# Fitting a minibinder to a Bacillota endonuclease domain-containing protein

How can a small protein cover a surface where charged side chains crowd around hydrophobic ones? This site on an endonuclease domain-containing protein from Bacillota mixes arginines, lysines and a glutamate with isoleucines, leucines and a phenylalanine. Covering the oily groups can also strip water from nearby charges, which then need new partners.

Target sequence: MRKNMTKEERHLWFDFFRKYPVRVKRQVIIGKYIVDFCCERAQVIIELDGGQHYETENKKADAERTRHLERLGFLVLRYSNRDVMRNFSGVTENIDRIIRERMKKLGTI

Starting minibinder, 82 residues: VLRFRRRLPSGVVVTYEVEQLPDGGIDVEHSYQDEGAVEGLPEEEAEAYVRFFILVYRELRRRRSLEEARAVAERLFAAAAR

Backbone model:
């Protein structure tokens, strides 16, 4: 039973998503997966890689997870913990652009 | 807060909570009776419930009051029960 945010998740949540004009939720259940962040209005999922499981089996499970979420209509964005901490502005600018583009395309803006 | 429940064929119960936000917008959240139960969901049930959630979310967020949202939700959930 895990409920704690990592340092990187807290950074992204408190310094970007909580202030974001479109509602983004954390720890959302989609299908049978718990995702880090979800913007339902844009059908965008944002996940942070914890950095410790770069082994082939972890990559395979991540790919399967992503494929299933995409089949459900969600665009999955993945960022490394390093990117969040060392290129925060780049990460947040990219997320903002994608959310805006998706809402326009889906007609939810 | 309005609450609607839907039992999936596997027996898992999904609760949908509809609330009006401070800015007046309508939001929809969903939760499971037991979060661990979702790990055992058949793939088809998982896909179906998410598609239903997306439908509910889109239809209800366009409403301007919980009263309007209730009327729409009652129709959506009744149709899904068939």
């Amino acid at each position: 039973m895990r409920k704690n945010m990592t340092k990187e998740e807290r950074h992204l949540w408190f310094d970007f998503f909580r202030k974001y004009p479109v509602r983004v939720k954390r720890q959302v259940i989609i299908g049978k997966y718990i995702v880090d962040f979800c913007c339902e209005r844009a059908q965008v999922i944002i996940e942070l890689d914890g950095g410790q499981h770069y082994e082939t089996e972890n990559k395979k499970a991540d790919a399967e997870r992503t494929r299933h979420l995409e089949r459900l209509g969600f665009l999955v964005l993945r960022y490394s913990n390093r990117d969040v901490m060392r290129n925060f502005s780049g990460v947040t600018e990219n997320i903002d652009r994608i959310i805006r583009e998706r809402m326009k395309k889906l007609g939810t803006i | 807060v309005l609450r609607f429940r839907r039992r999936l064929p596997s027996g898992v119960v999904v609760t949908y909570e509809v609330e009006q936000l401070p800015d007046g917008g309508i939001d929809v959240e969903h939760s499971y009776q037991d979060e661990g139960a979702v790990e055992g969901l058949p793939e088809e049930e998982a896909e179906a419930y998410v598609r239903f959630f997306i439908l509910v979310y889109r239809e209800l967020r366009r409403r301007r009051s919980l009263e309007e949202a209730r009327a729409v939700a009652e129709r959506l959930f009744a149709a899904a029960a068939r």

The binder meets the site mainly through strand 3 and helix 2. All structures and binding outcomes here are computed, and none has been measured. Each design is made from, and compared with, the best one so far, called the template.

## Glu29 to Asp and Arg61 to Ser

In which direction do Glu29 to Asp and Arg61 to Ser push binding? Upward, by prediction, and this design becomes the template.

On strand 3, Glu29 forms a salt bridge with target Arg23. The shorter Asp pairs with both target Arg23 and Lys25, though it also lies near the target's negative Glu40. On helix 2, Arg61 sits against the like-charged target Arg41, whereas Ser rests on target Thr108. Better charge pairing and less repulsion are both plausible causes, but their shares cannot be separated.

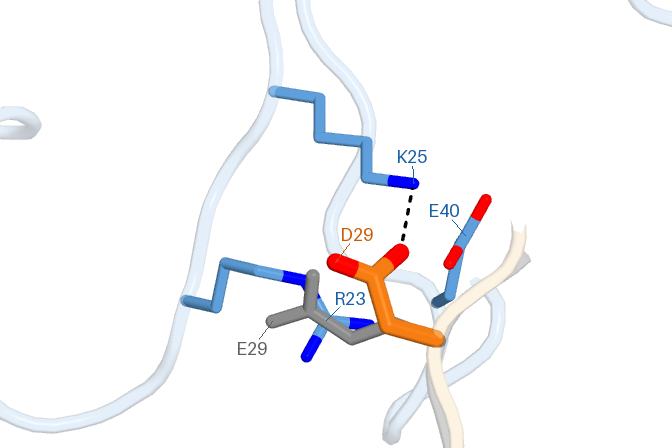
Glu29 to Asp, with the old side chain gray, the new one orange, and target Arg23, Lys25 and Glu40 blue. Here and below, any dashes link polar atoms that lie close in one sampled model; the text goes by what most predictions agree on, which may be fewer bonds.

## Val50 to Leu and Tyr57 to Glu

True or false: Val50 to Leu with Tyr57 to Glu would cost some binding. True, and the predicted loss is large.

In the template's helix 2, Val50 nestles against target Ile30 and Phe74, while Tyr57 touches target Arg41 and Thr108. The variant cannot be placed reliably, so its contacts are unknown. Leucine may crowd the hydrophobic patch, or glutamate may be a poor substitute for a broad ring.

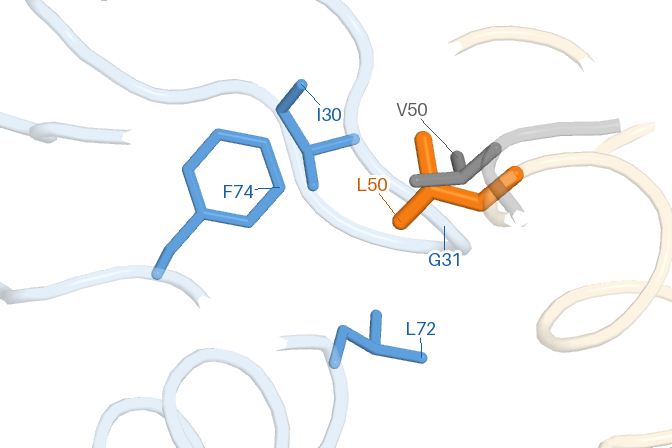
Val50 to Leu beside target Ile30, Gly31, Leu72 and Phe74.

## Glu47 to Ile

If the Glu47 to Ile design were built, would it beat the template? Probably not; it is expected to fall far short.

Glu47, on helix 2, hydrogen-bonds to target His68 and leans on target Leu72. Isoleucine keeps the leucine contact, but its side chain cannot accept a hydrogen bond. This suggests that the polar tip matters here and hydrophobic contact alone is not enough.

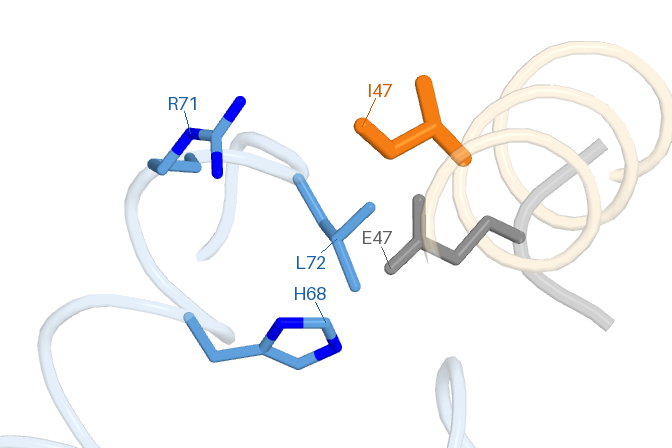
Glu47 to Ile near target His68, Arg71 and Leu72.

## Glu43 to Phe

Does Glu43 to Phe make this a better binder? No, the prediction is a worse one.

Glu43, on helix 2, forms a salt bridge with target Lys32. Phenylalanine instead lies against target His68 and Arg71, and the binder shifts, with its His30 losing a hydrogen bond to target Glu40. Accommodating the bulky ring may cost more than its new contacts return.

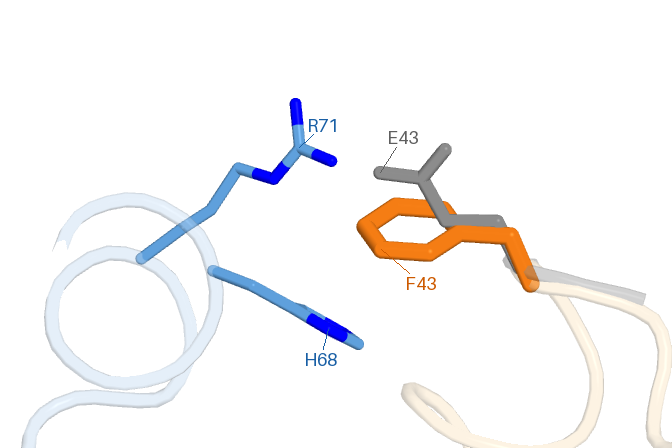
Glu43 to Phe with target His68 and Arg71.

## Ile54 to Glu

Does Ile54 to Glu help or hurt? It hurts predicted binding badly.

Ile54, on helix 2, touches target Gln43 and Phe74. With glutamate there, no dependable bound arrangement emerges. A likely reason is that a carboxylate gives up water at considerable cost, which the target's nonpolar ring cannot repay.

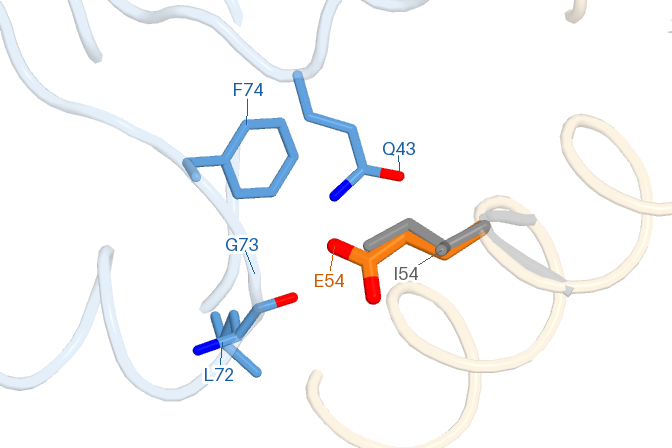
Ile54 to Glu near target Gln43, Leu72 and Phe74.

## Arg58 to Phe

Does the Arg58 to Phe design bind more tightly than the template? No, computed binding is essentially unchanged, and the template keeps Arg58.

This helix 2 arginine hydrogen-bonds to target Gln43. Phenylalanine trades that bond for packing against target Arg41 and Gln43, while the binder shifts and its strand contacts rearrange. The gains and losses appear to cancel.

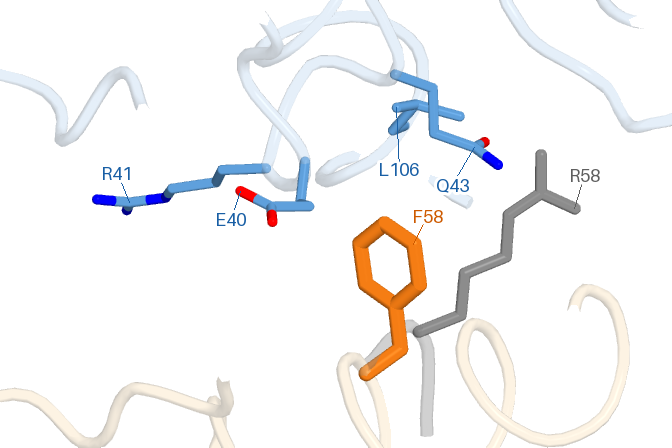
Arg58 to Phe among target Glu40, Arg41, Gln43 and Leu106.

## Ala46 to Lys

Which way does Ala46 to Lys move binding? Upward in the prediction, so Lys46 joins the template.

Both side chains rest on target Gly31 from helix 2, so the local contact does not explain the gain. Elsewhere, binder Ile26 gains a backbone hydrogen bond to target Arg41, and binder His30 exchanges a hydrogen bond to target Glu40 for one to target Lys25. The benefit may be indirect.

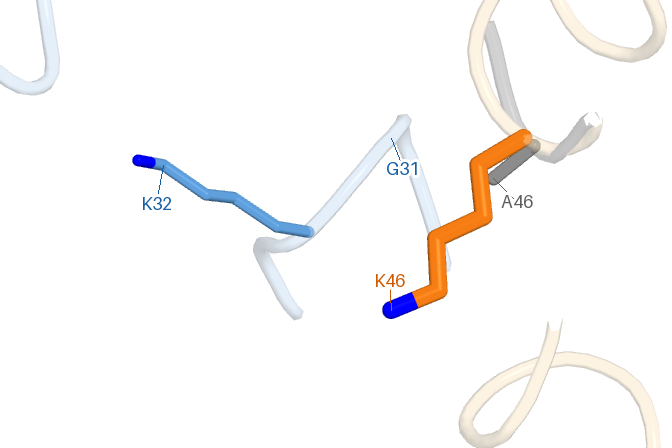
Ala46 to Lys beside target Gly31 and Lys32.

## Lys46 to Ala and Arg58 to His

True or false: Lys46 to Ala with Arg58 to His would weaken binding. True; modelled binding drops sharply.

Ala46 still meets target Gly31. Arg58 only grazes target Thr108, and histidine finds no lasting partner. The backbone bond from binder Ile26 to target Arg41 also disappears. Undoing the favorable lysine mutation probably contributes, though histidine may add a cost of its own.

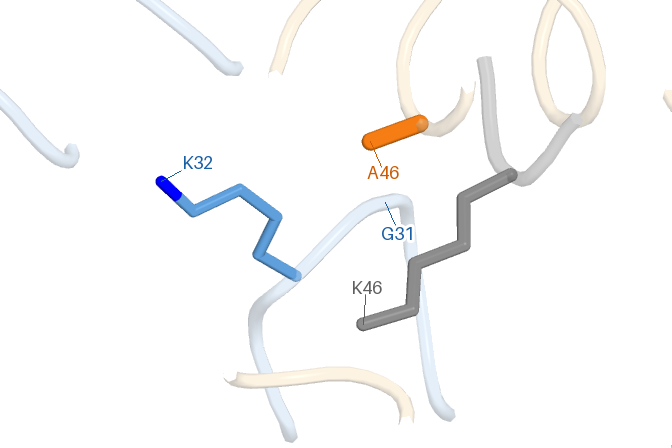
Lys46 to Ala beside target Gly31 and Lys32.

## Glu39 to Lys

Would a design carrying Glu39 to Lys outdo the template? Probably not; its predicted binding is far weaker.

Glu39, on helix 1, touches target Ile29, and lysine reaches both target Ile29 and Ile34. Elsewhere, binder Ile26 and His30 lose hydrogen bonds to target Arg41 and Lys25, respectively. Reversing the charge may be unwelcome at a site so rich in positive groups, but the local contacts do not account for the loss.

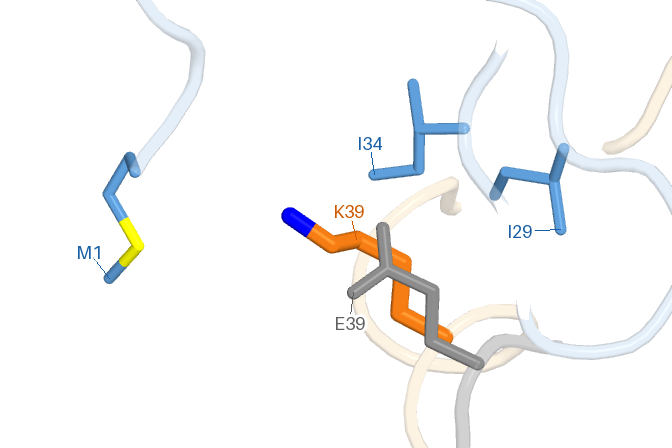
Glu39 to Lys with target Met1, Ile29 and Ile34.

## Glu43 to Pro and Phe53 to Arg

Do Glu43 to Pro and Phe53 to Arg make a better binder? Yes, they are predicted to, and both enter the template.

Phe53, on helix 2, lies against target Ile30, Glu40 and Phe74. Arginine keeps contact with that glutamate, adds a salt bridge to it, and hydrogen-bonds to the backbone of target Ile29. Its positive tip seems well matched to these oxygen atoms.

Glu43 touches target Lys32, whereas proline has no steady partner, though its rigid ring can suit the start of a helix. Neither mutation is tried alone, so the credit belongs to the pair.

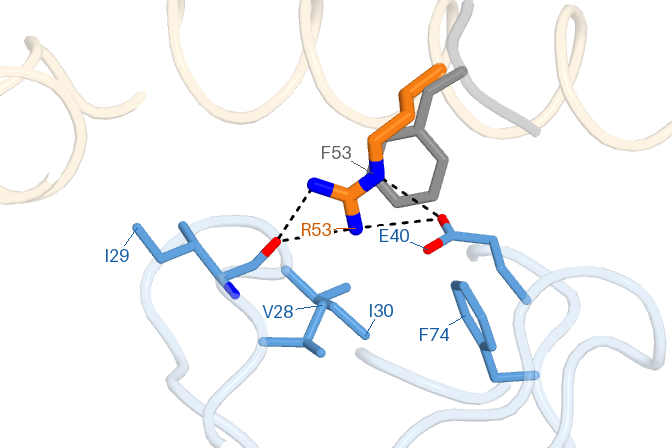
Phe53 to Arg among target Ile29, Ile30, Glu40 and Phe74.

## Lys46 to Arg and Ile54 to Glu

Do Lys46 to Arg and Ile54 to Glu help or hurt? They hurt, by a wide computed margin.

The binder sits differently. Position 46 leaves target Gly31 for target Arg71 and Leu72, bonding to that arginine's backbone but bringing two positive charges together. Position 54 leaves target Leu72 and Phe74 for target Leu106. Since Glu54 alone is very unfavorable in an earlier template, it is the likelier cause.

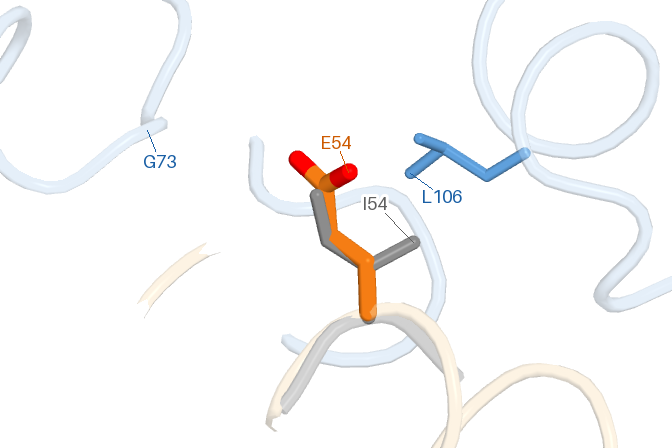
Ile54 to Glu near target Gly73 and Leu106.

## Asp29 to Ser

Does Asp29 to Ser give a tighter hold on the target? No, predicted binding is weaker.

Serine still touches target Arg23, but lacks aspartate's salt bridges to target Arg23 and Lys25. With the other contacts unchanged, this is fairly direct evidence that negative charge is useful at this point on strand 3.

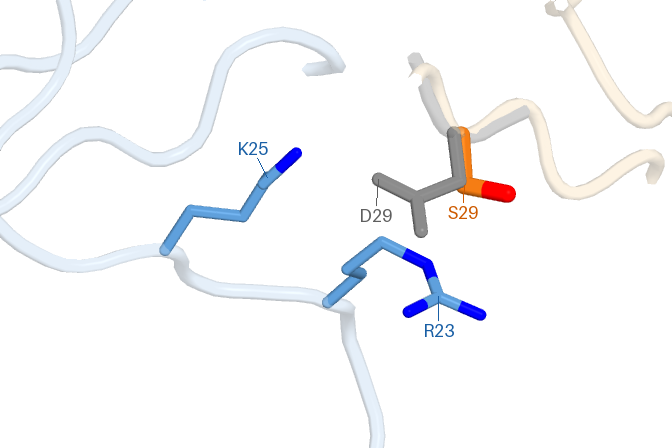
Asp29 to Ser facing target Arg23 and Lys25.

## His30 to Trp and Glu47 to Ala

In which direction do His30 to Trp and Glu47 to Ala push binding? Steeply downward, according to the prediction.

His30, on strand 3, lies against target Lys25 and shares a backbone hydrogen bond with it, while Glu47 bonds to target His68. The variant has no trustworthy placement. Tryptophan might crowd the strand, and alanine removes the same polar tip as the earlier isoleucine, so either could contribute.

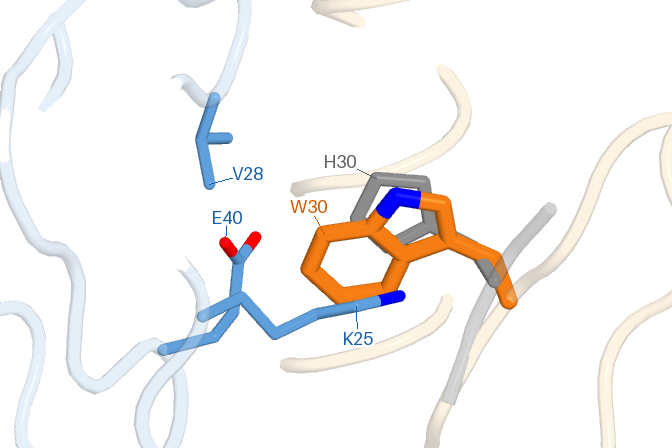
His30 to Trp near target Lys25, Val28 and Glu40.

## Asp27 to Glu and Tyr57 to Phe

True or false: Asp27 to Glu with Tyr57 to Phe would give up some binding. True, and the expected loss is large.

Asp27, on strand 3, pairs with target Arg23. The longer glutamate keeps that salt bridge, bonds to the same arginine's backbone and also pairs with target Arg41. Phe57 rests on target Glu40 as tyrosine does, while binder His30 loses its packing against target Lys25. These contacts do not explain so large a drop, a reminder that conservative mutations can be costly.

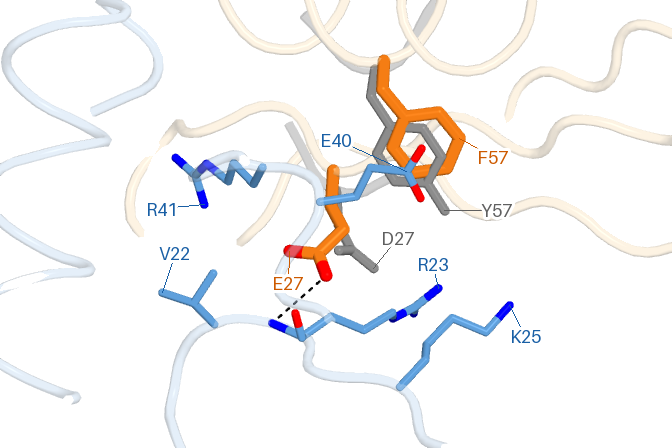
Asp27 to Glu and Tyr57 to Phe with target Arg23, Lys25, Glu40 and Arg41.

## Glu39 to Ile and Arg58 to Glu

If built, would the design with Glu39 to Ile and Arg58 to Glu beat the template? Probably not; it is predicted to trail far behind.

Glu39 lies across target Ile29 and Ile34, and Arg58 just brushes target Thr108. Isoleucine looks suited to those oily neighbors, yet the complex cannot be modelled with confidence. Altered charge at either position could be responsible.

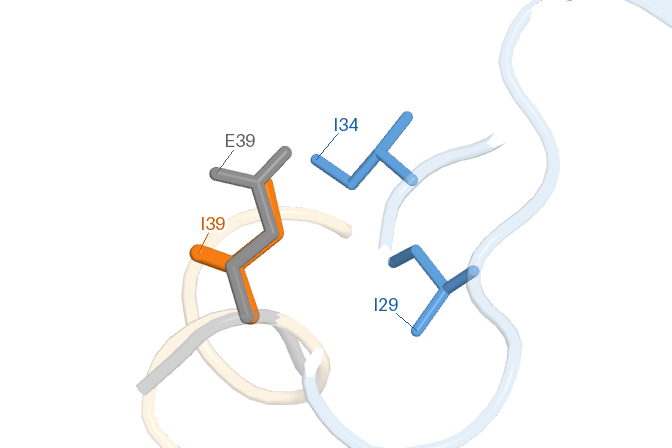
Glu39 to Ile beside target Ile29 and Ile34.

## Asp29 to Trp and Ile54 to Ala

Do Asp29 to Trp and Ile54 to Ala improve the binder? No, they are predicted to make it much worse.

Asp29 pairs with target Arg23 and Lys25, and Ile54 covers target Leu72 and Phe74. The variant's position on the target is uncertain. Tryptophan cannot form salt bridges and alanine offers little hydrophobic surface, so both regions plausibly suffer.

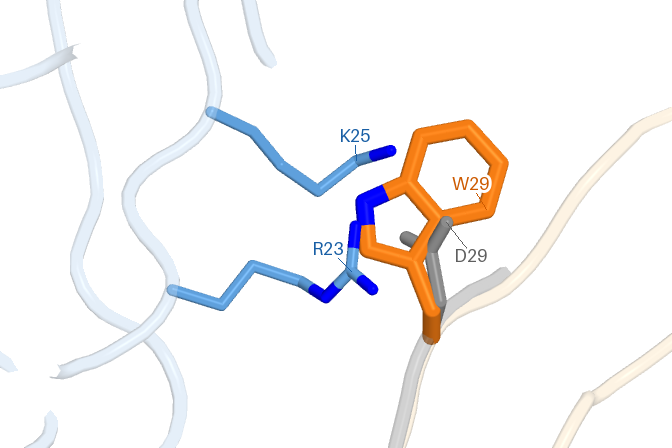
Asp29 to Trp facing target Arg23 and Lys25.

## What does this target want from a binder?

The best design overall carries Glu29 to Asp, Glu43 to Pro, Ala46 to Lys, Phe53 to Arg and Arg61 to Ser. It is predicted to bind far better than the start, and its interface is modelled with confidence.

Final sequence: VLRFRRRLPSGVVVTYEVEQLPDGGIDVDHSYQDEGAVEGLPPEEKEAYVRFRILVYRELSRRRSLEEARAVAERLFAAAAR

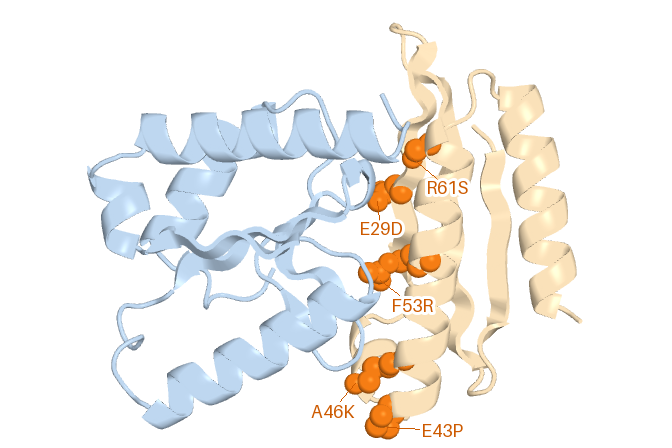
The final complex, with the target pale blue, the binder pale orange and the side chains that differ from the start as orange spheres.

On strand 3, the predictions favor short acidic side chains: Asp27 for target Arg23, and Asp29 for target Arg23 and Lys25. Beside them, His30 supplies a backbone hydrogen bond to that lysine. On helix 1, they favor keeping Glu39 against target Ile29 and Ile34.

On helix 2, they favor branched hydrophobic residues, with Val50 on target Ile30 and Ile54 on target Leu72 and Phe74. Around this patch, Glu47 offers a hydrogen bond to target His68, while Arg53 and Tyr57 meet target Glu40. Lysine is preferred to alanine at position 46. Pro43, Arg53 and Ser61 are supported only as members of pairs.

The clearest things to avoid, by prediction, are a negative charge at binder position 54, lysine at 39, a bulky ring at 43, and loss of the carboxylate at 29 or 47.